A nanobody against the toxin ParE1/3/4

The surface this nanobody covers is a helical face and the loops beside it, on the toxin ParE1/3/4 from Hyphomicrobiales. Every structure and effect here is computed, so each verdict comes from a prediction and none from an assay.

Here is the target: MRHIRWSTAAEADFDEIITFIAAANHVAAEKIEQLIEDRVDRLRDFPNLGRIGKPENTRELLIIGTPYFAVYILDSDPLVLRILHGAQRWPPTDPE

And here is the starting nanobody, numbered sequentially along its chain: EVQLVESGGGLVQAGGSLRLSCVASGIEEPPIFMAWYRQPPGNERDWVATILGSLIMYADSVKGRFTVSRDNAKNTLYLQMNSLEPEDTATYYCWDQENEIWGQGTLVTVSS

A model of the two together, with the target as the first chain:
Amino acid sequence: MRHIRWSTAAEADFDEIITFIAAANHVAAEKIEQLIEDRVDRLRDFPNLGRIGKPENTRELLIIGTPYFAVYILDSDPLVLRILHGAQRWPPTDPE
Amino acid sequence: EVQLVESGGGLVQAGGSLRLSCVASGIEEPPIFMAWYRQPPGNERDWVATILGSLIMYADSVKGRFTVSRDNAKNTLYLQMNSLEPEDTATYYCWDQENEIWGQGTLVTVSS
Repeated sequence: MRHIRWSTAAEADFDEIITFIAAANHVAAEKIEQLIEDRVDRLRDFPNLGRIGKPENTRELLIIGTPYFAVYILDSDPLVLRILHGAQRWPPTDPE
Repeated sequence: EVQLVESGGGLVQAGGSLRLSCVASGIEEPPIFMAWYRQPPGNERDWVATILGSLIMYADSVKGRFTVSRDNAKNTLYLQMNSLEPEDTATYYCWDQENEIWGQGTLVTVSS
């Protein structure tokens, strides 16, 4: 059975996003928090759900309905590396 | 069956305005969690805006120019687009998060 692992950076990203939204709207923050968790949890059964990412061996899971996406790798279990806003550059070099 | 139909697209000169509509049918009232996306020719769909209850978020590229609103009596989500630029050229889609469905899209072409 697959376990979803989160890097320290991904946990910090997620907390920052939810804290930002909660400052304006606690109900929306709860719904978006649950949405992100539910989308990431789908990787347990569908580890290839995310599109192939730009860095080698990464995938990107879009959190449709929001500007966010999860960057993850597939080891024996999915490992979430980051939760990023679509306007943020990833990888941290310039393809713009 | 729940369906989303976008309309209001067309050809407009740079600096112009358009108002897009997304009509939801097969439901009693518009879903509270919806979004607008756009797909430029030859590119992937990009996030434009999200509405979730009273929360509205906009992509940086459209802040101050685009406004989301809705009319619950008509089950319609709107996107008011002002100060249009050629880079806004795309097919615009609405997304219903609750039902996980897309509309068919409406084409916006901004000429300079």

At the outset, the binder's CDR2 lies against the target's N25, A28, K31 and I32, while CDR1 and CDR3 meet the target's L35. The binder's framework and nearby CDR residues cover the target's loop from I64 to P67, and two binder glutamates pair with the target's R42 and R51. We compare each design with the working design, the best one so far.

We begin with L55->F in CDR2, and the binder is predicted to hold the target more tightly. The leucine touches only the target's A28, whereas the phenylalanine also reaches I21, A24 and N25. The broader ring probably covers more of this largely nonpolar patch. This becomes the working design.

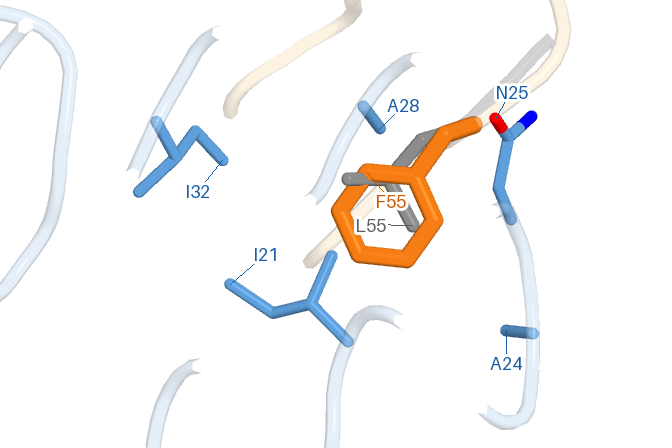
L55->F beside the target's I21, A24, N25 and A28, with the old side chain gray, the new one orange and the target's residues blue. Throughout, dashed lines are the polar contacts of just the one model drawn; only those that persist from model to model count as bonds in the text.

With A35->F in CDR1 and E100->Q in CDR3, binding is expected to fall far below that of the working design. The alanine sits against the target's G65, and the glutamate forms a salt bridge with the target's R42. The variant has no reliable pose, so crowding and lost charge both remain possible causes. We keep neither substitution.

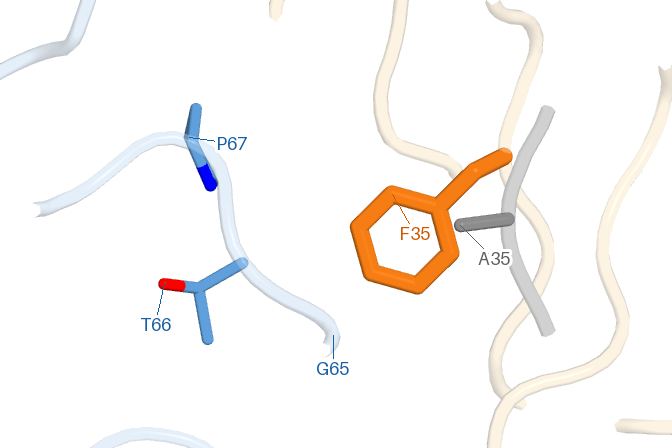
A35->F near the target's G65, T66 and P67.

T50->Q in CDR2 produces much looser predicted binding. The threonine donates a hydrogen bond to the backbone of the target's G65, and with glutamine the binder cannot be placed confidently. A longer side chain may put its polar group in the wrong spot. The threonine stays.

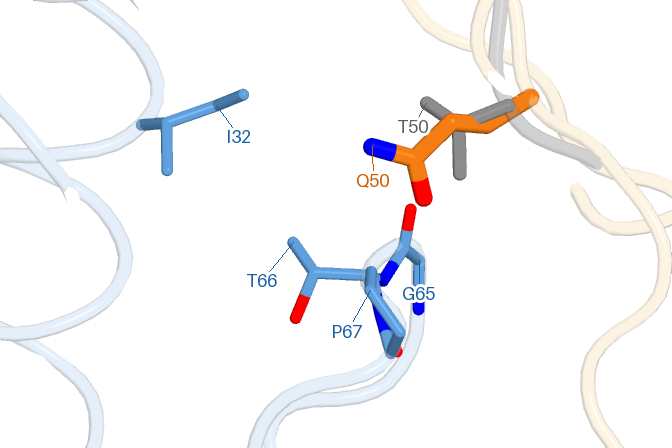
T50->Q, laid onto the earlier design's pose, near the target's I32, G65, T66 and P67.

For A35->L with S54->G in CDR2, predicted affinity is greatly diminished. Leucine adds bulk where the alanine meets the target's G65, and glycine removes the hydroxyl that bonds to the target's N25. No dependable pose emerges to help separate these effects, and we drop both.

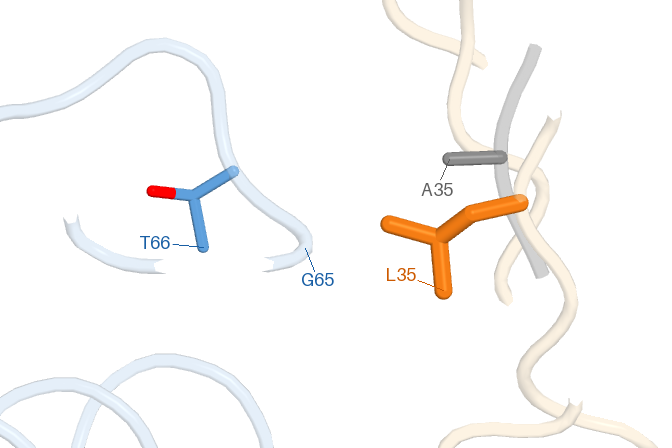
A35->L beside the target's G65 and T66.

Next come F55->W and E100->Q, and the modelled affinity is far lower. Tryptophan keeps the target's I21, N25 and A28 but trades A24 for I32. The neutral glutamine loses the bridge to the target's R42 and finds no lasting partner. Either could be costly, and the working design stands.

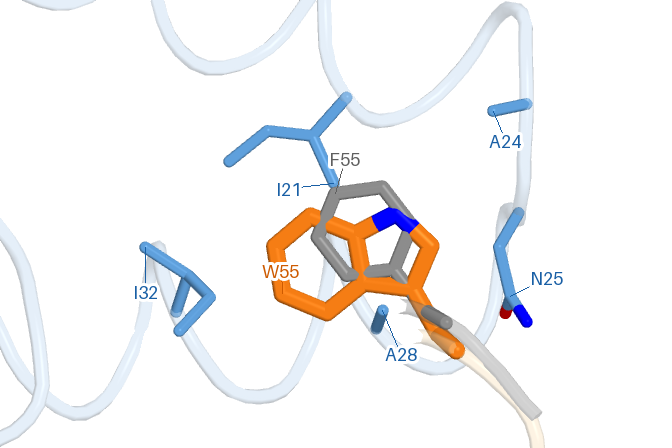
F55->W among the target's I21, A24, N25, A28 and I32.

Once L52->V in CDR2 and Q97->Y in CDR3 go in, the binder is predicted to bind much more loosely. Position 52 keeps the target's A28 and K31 but exchanges I32 for V27, while tyrosine meets the target's L35 as glutamine did. The whole binder shifts, losing links that include its E44 bridge to the target's R51. This design cannot tell us which substitution moves it, and we set it aside.

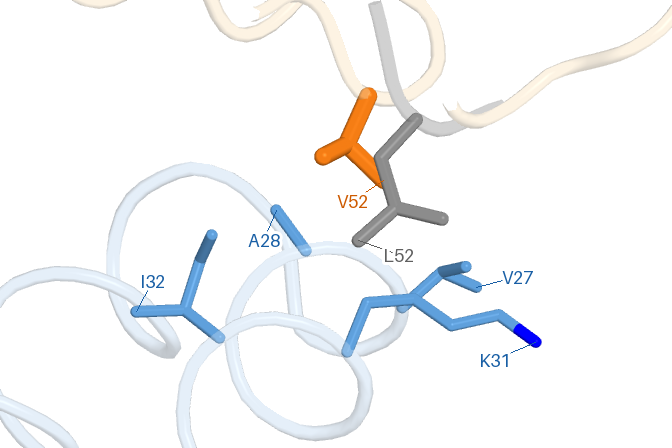
L52->V near the target's V27, A28, K31 and I32.

With M57->Y in CDR2 and E100->Q, we expect binding to decrease sharply. The methionine only grazes the target's I32, P67 and Y68, and the variant's placement is uncertain. Because the charge facing the target's R42 also disappears, we cannot judge the tyrosine separately. Neither is kept.

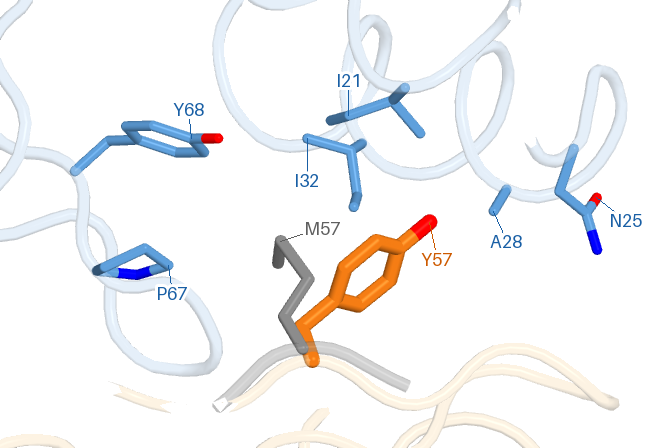
M57->Y, laid onto the earlier design's pose, near the target's I32, P67 and Y68.

W95->V in CDR3 gives far weaker computed binding. The tryptophan rests on the target's I64, and with valine there is no trustworthy pose. The small side chain presumably cannot replace the ring's broad hydrophobic surface, so we keep the tryptophan.

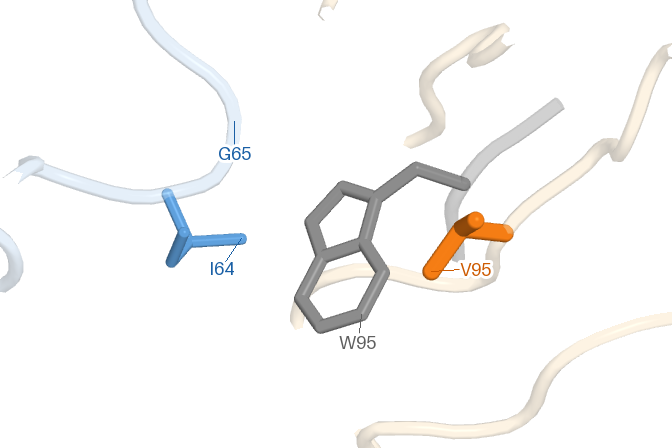
W95->V beside the target's I64 and G65.

For L52->V with S54->D, predicted affinity improves over the working design. Valine keeps the leucine's contacts with the target's A28, K31 and I32, while aspartate gives up the serine's hydrogen bond and merely brushes the target's N25. Elsewhere, the binder's I32 and F33 now touch the target's K31, and the binder's E100 gains a bridge to the target's R39. The pair may let the binder settle more closely along the helix. Both are carried forward.

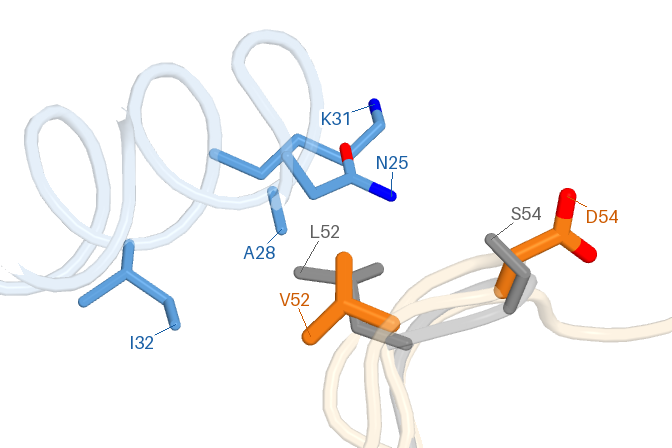
L52->V and S54->D near the target's N25, A28, K31 and I32.

Now take A35->I with E100->D, where affinity appears much lower in the prediction. Isoleucine still touches the target's G65, but aspartate holds neither of the target's R39 and R42. The pose shifts, and the binder's Y37 loses its hydrogen bonds to the backbone of the target's G65 and T66. We discard the pair.

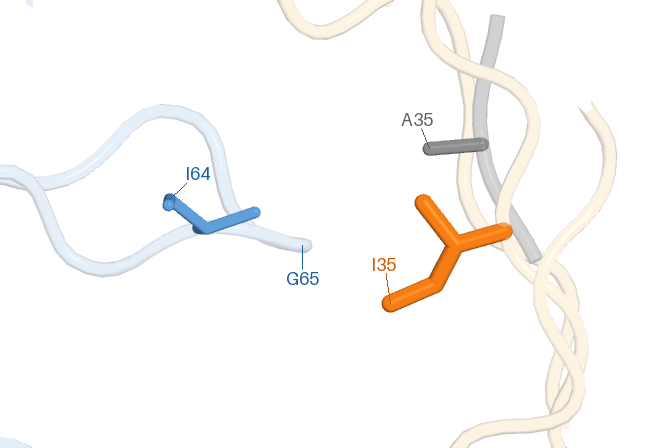
A35->I beside the target's I64 and G65.

With F33->L in CDR1 and T50->V, the predicted hold on the target is far looser. The phenylalanine spans the target's K31, I32 and L35, whereas leucine reaches only K31. Valine resembles threonine in shape and touches the target's G65, but it has no hydroxyl for the hydrogen bond. Both losses plausibly contribute, and neither substitution goes forward.

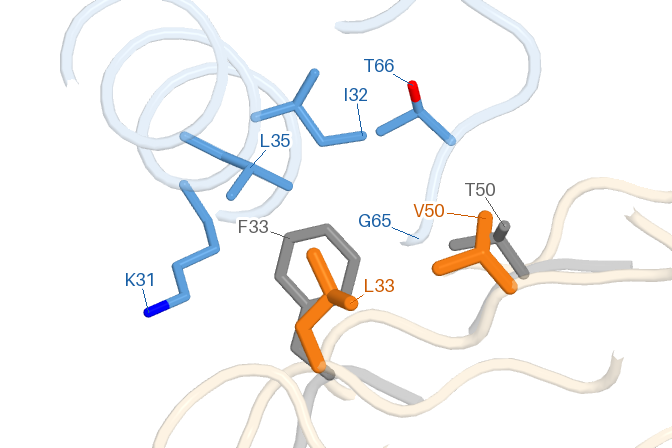
F33->L and T50->V near the target's K31, I32, L35, G65 and T66.

With E100->D alone, binding is expected to drop steeply. The charge is unchanged, yet the bridges to the target's R39 and R42 vanish, suggesting that a side chain one carbon shorter cannot reach. The binder's Y37 also loses its bond to the target's T66. This substitution could by itself explain the earlier loss alongside A35->I. Glutamate stays.

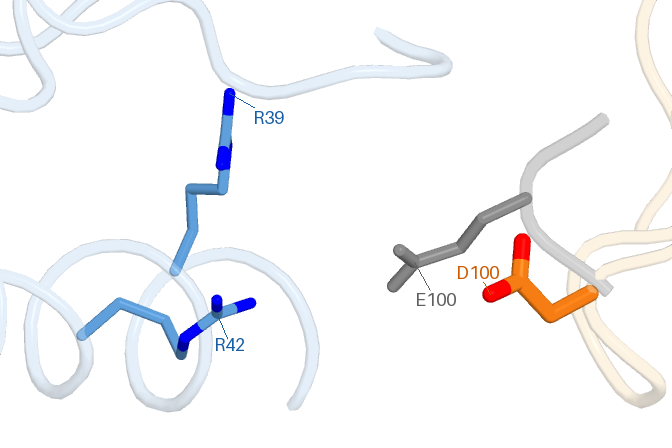
E100->D near the target's R39 and R42.

Q97->Y alone yields looser predicted binding. Tyrosine keeps the contact with the target's L35 and adds a hydrogen bond to the target's D38, so the contacts do not explain the decline. It may have contributed to the earlier loss alongside L52->V, and we leave it behind.

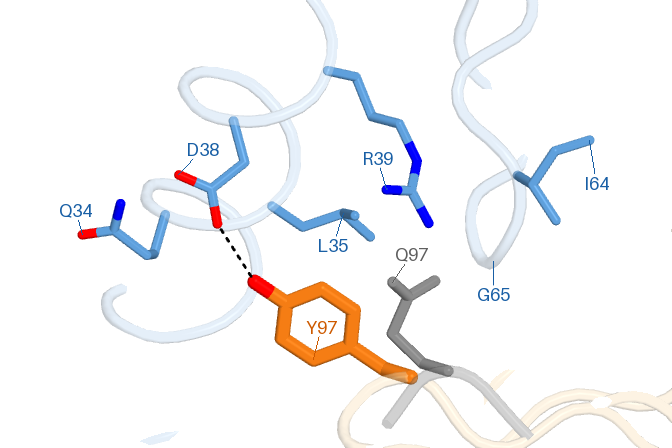
Q97->Y beside the target's L35 and D38.

For F55->Y with E100->S, computed affinity is diminished. Tyrosine meets the target's I21, A24, N25 and A28 just as phenylalanine does, while serine loses both arginine bridges. The missing bridges are the likelier cause, although the added ring hydroxyl is not tested alone. The working design is unchanged.

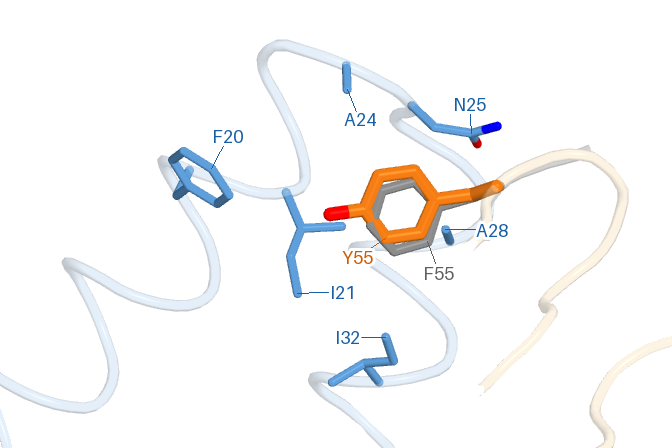
F55->Y among the target's I21, A24, N25 and A28.

With T50->I and D54->G, the predicted affinity is far lower. Isoleucine cannot make the threonine's hydrogen bond to the target's G65, and glycine may make the loop beside the target's N25 more flexible. Without a credible pose these remain guesses, and we keep neither.

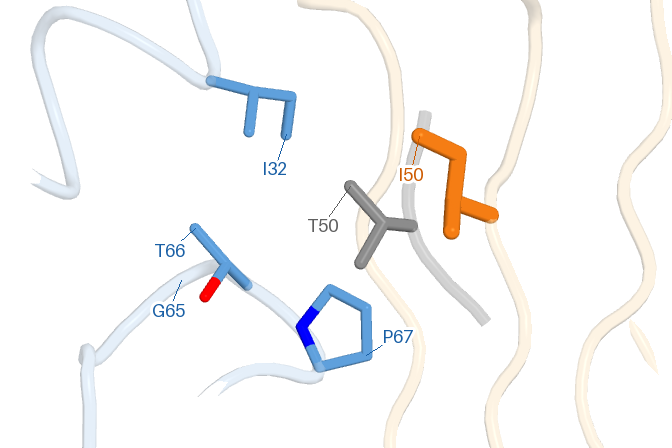
T50->I near the target's I32, G65, T66 and P67.

Once T50->M and E100->I are introduced, the binder is predicted to bind more loosely. Methionine trades the bond to the target's G65 for packing against I32, T66 and P67, and isoleucine loses the arginine bridges. The decline is milder than with glutamine at 50 or aspartate at 100, so neither bulk nor lost bridges can fully explain those larger falls. We reject this pair.

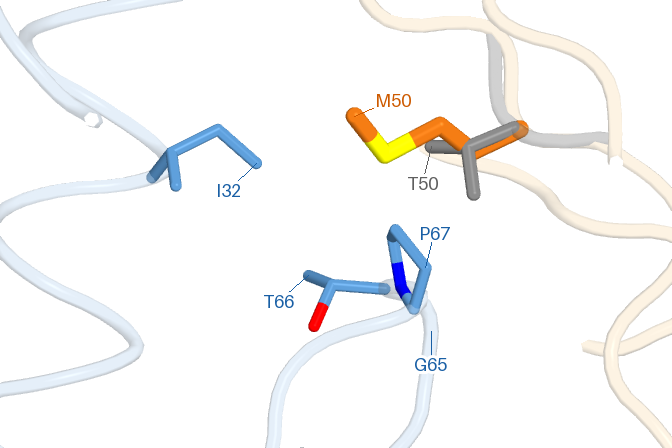
T50->M among the target's I32, G65, T66 and P67.

With V52->F, binding is expected to decrease. The ring keeps the target's A28 and K31 but touches V27 in place of I32. The binder's I32 also loses the target's K31, and its E100 loses the target's R39. The ring may be too bulky to sit where valine does, so valine stays.

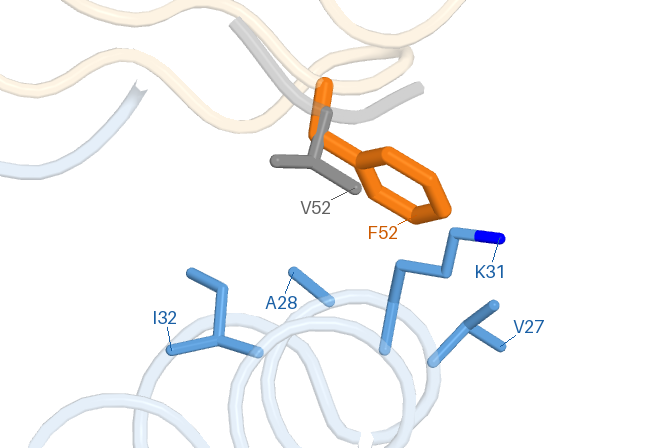
V52->F near the target's V27, A28, K31 and I32.

I32->D in CDR1 with Q97->N produces tighter predicted binding. The binder's isoleucine merely lies against the target's K31, whereas aspartate forms a salt bridge with it. The shorter asparagine still touches the target's L35, and the binder's Y37 gains contact with the target's I64. The new charge pair is an attractive explanation, though neither substitution is isolated. We adopt both.

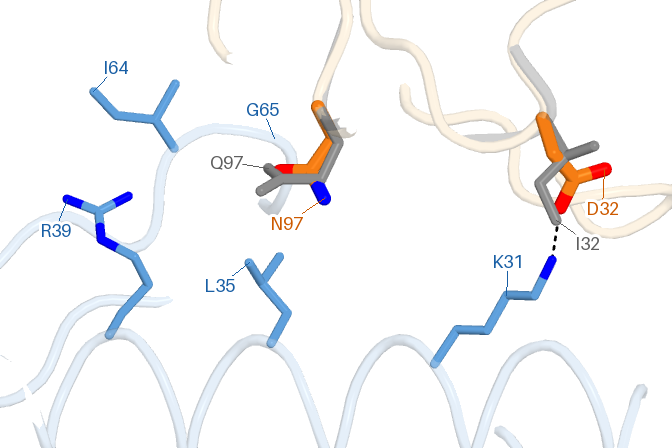
I32->D and Q97->N near the target's K31, L35 and I64.

That design is the best overall, carrying I32->D, L52->V, S54->D, L55->F and Q97->N. It is predicted to bind far better than the starting nanobody, with a confidently modelled interface.

Its sequence is: EVQLVESGGGLVQAGGSLRLSCVASGIEEPPDFMAWYRQPPGNERDWVATIVGDFIMYADSVKGRFTVSRDNAKNTLYLQMNSLEPEDTATYYCWDNENEIWGQGTLVTVSS

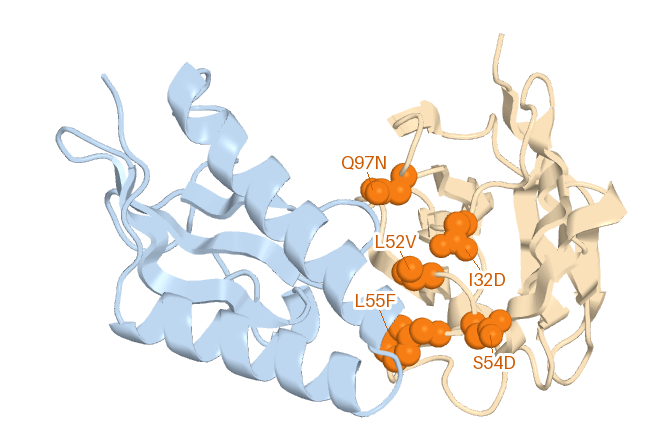
The final complex, with the target pale blue, the binder pale orange and the side chains that differ from the start as orange spheres.

So what does this target want? At its I64 to P67 loop, the predictions favor tryptophan at binder position 95 against I64, and the binder's T50 and Y37 bonding to the backbone. Alanine is the safest choice at binder position 35, though its larger replacements are only tried in pairs. On the helical face, the predictions favor phenylalanine at binder position 55 over the target's I21 to A28 patch, and the best design has phenylalanine at 33, a compact valine at 52 and aspartate at 54.

Around these, the favored design sets acids against the target's basic residues: D32 against K31, E44 against R51, and E100, with its full glutamate length, against R42. The predictions argue against shrinking the binder's W95, replacing its T50 or E100, and putting aromatic rings at its positions 52 or 97.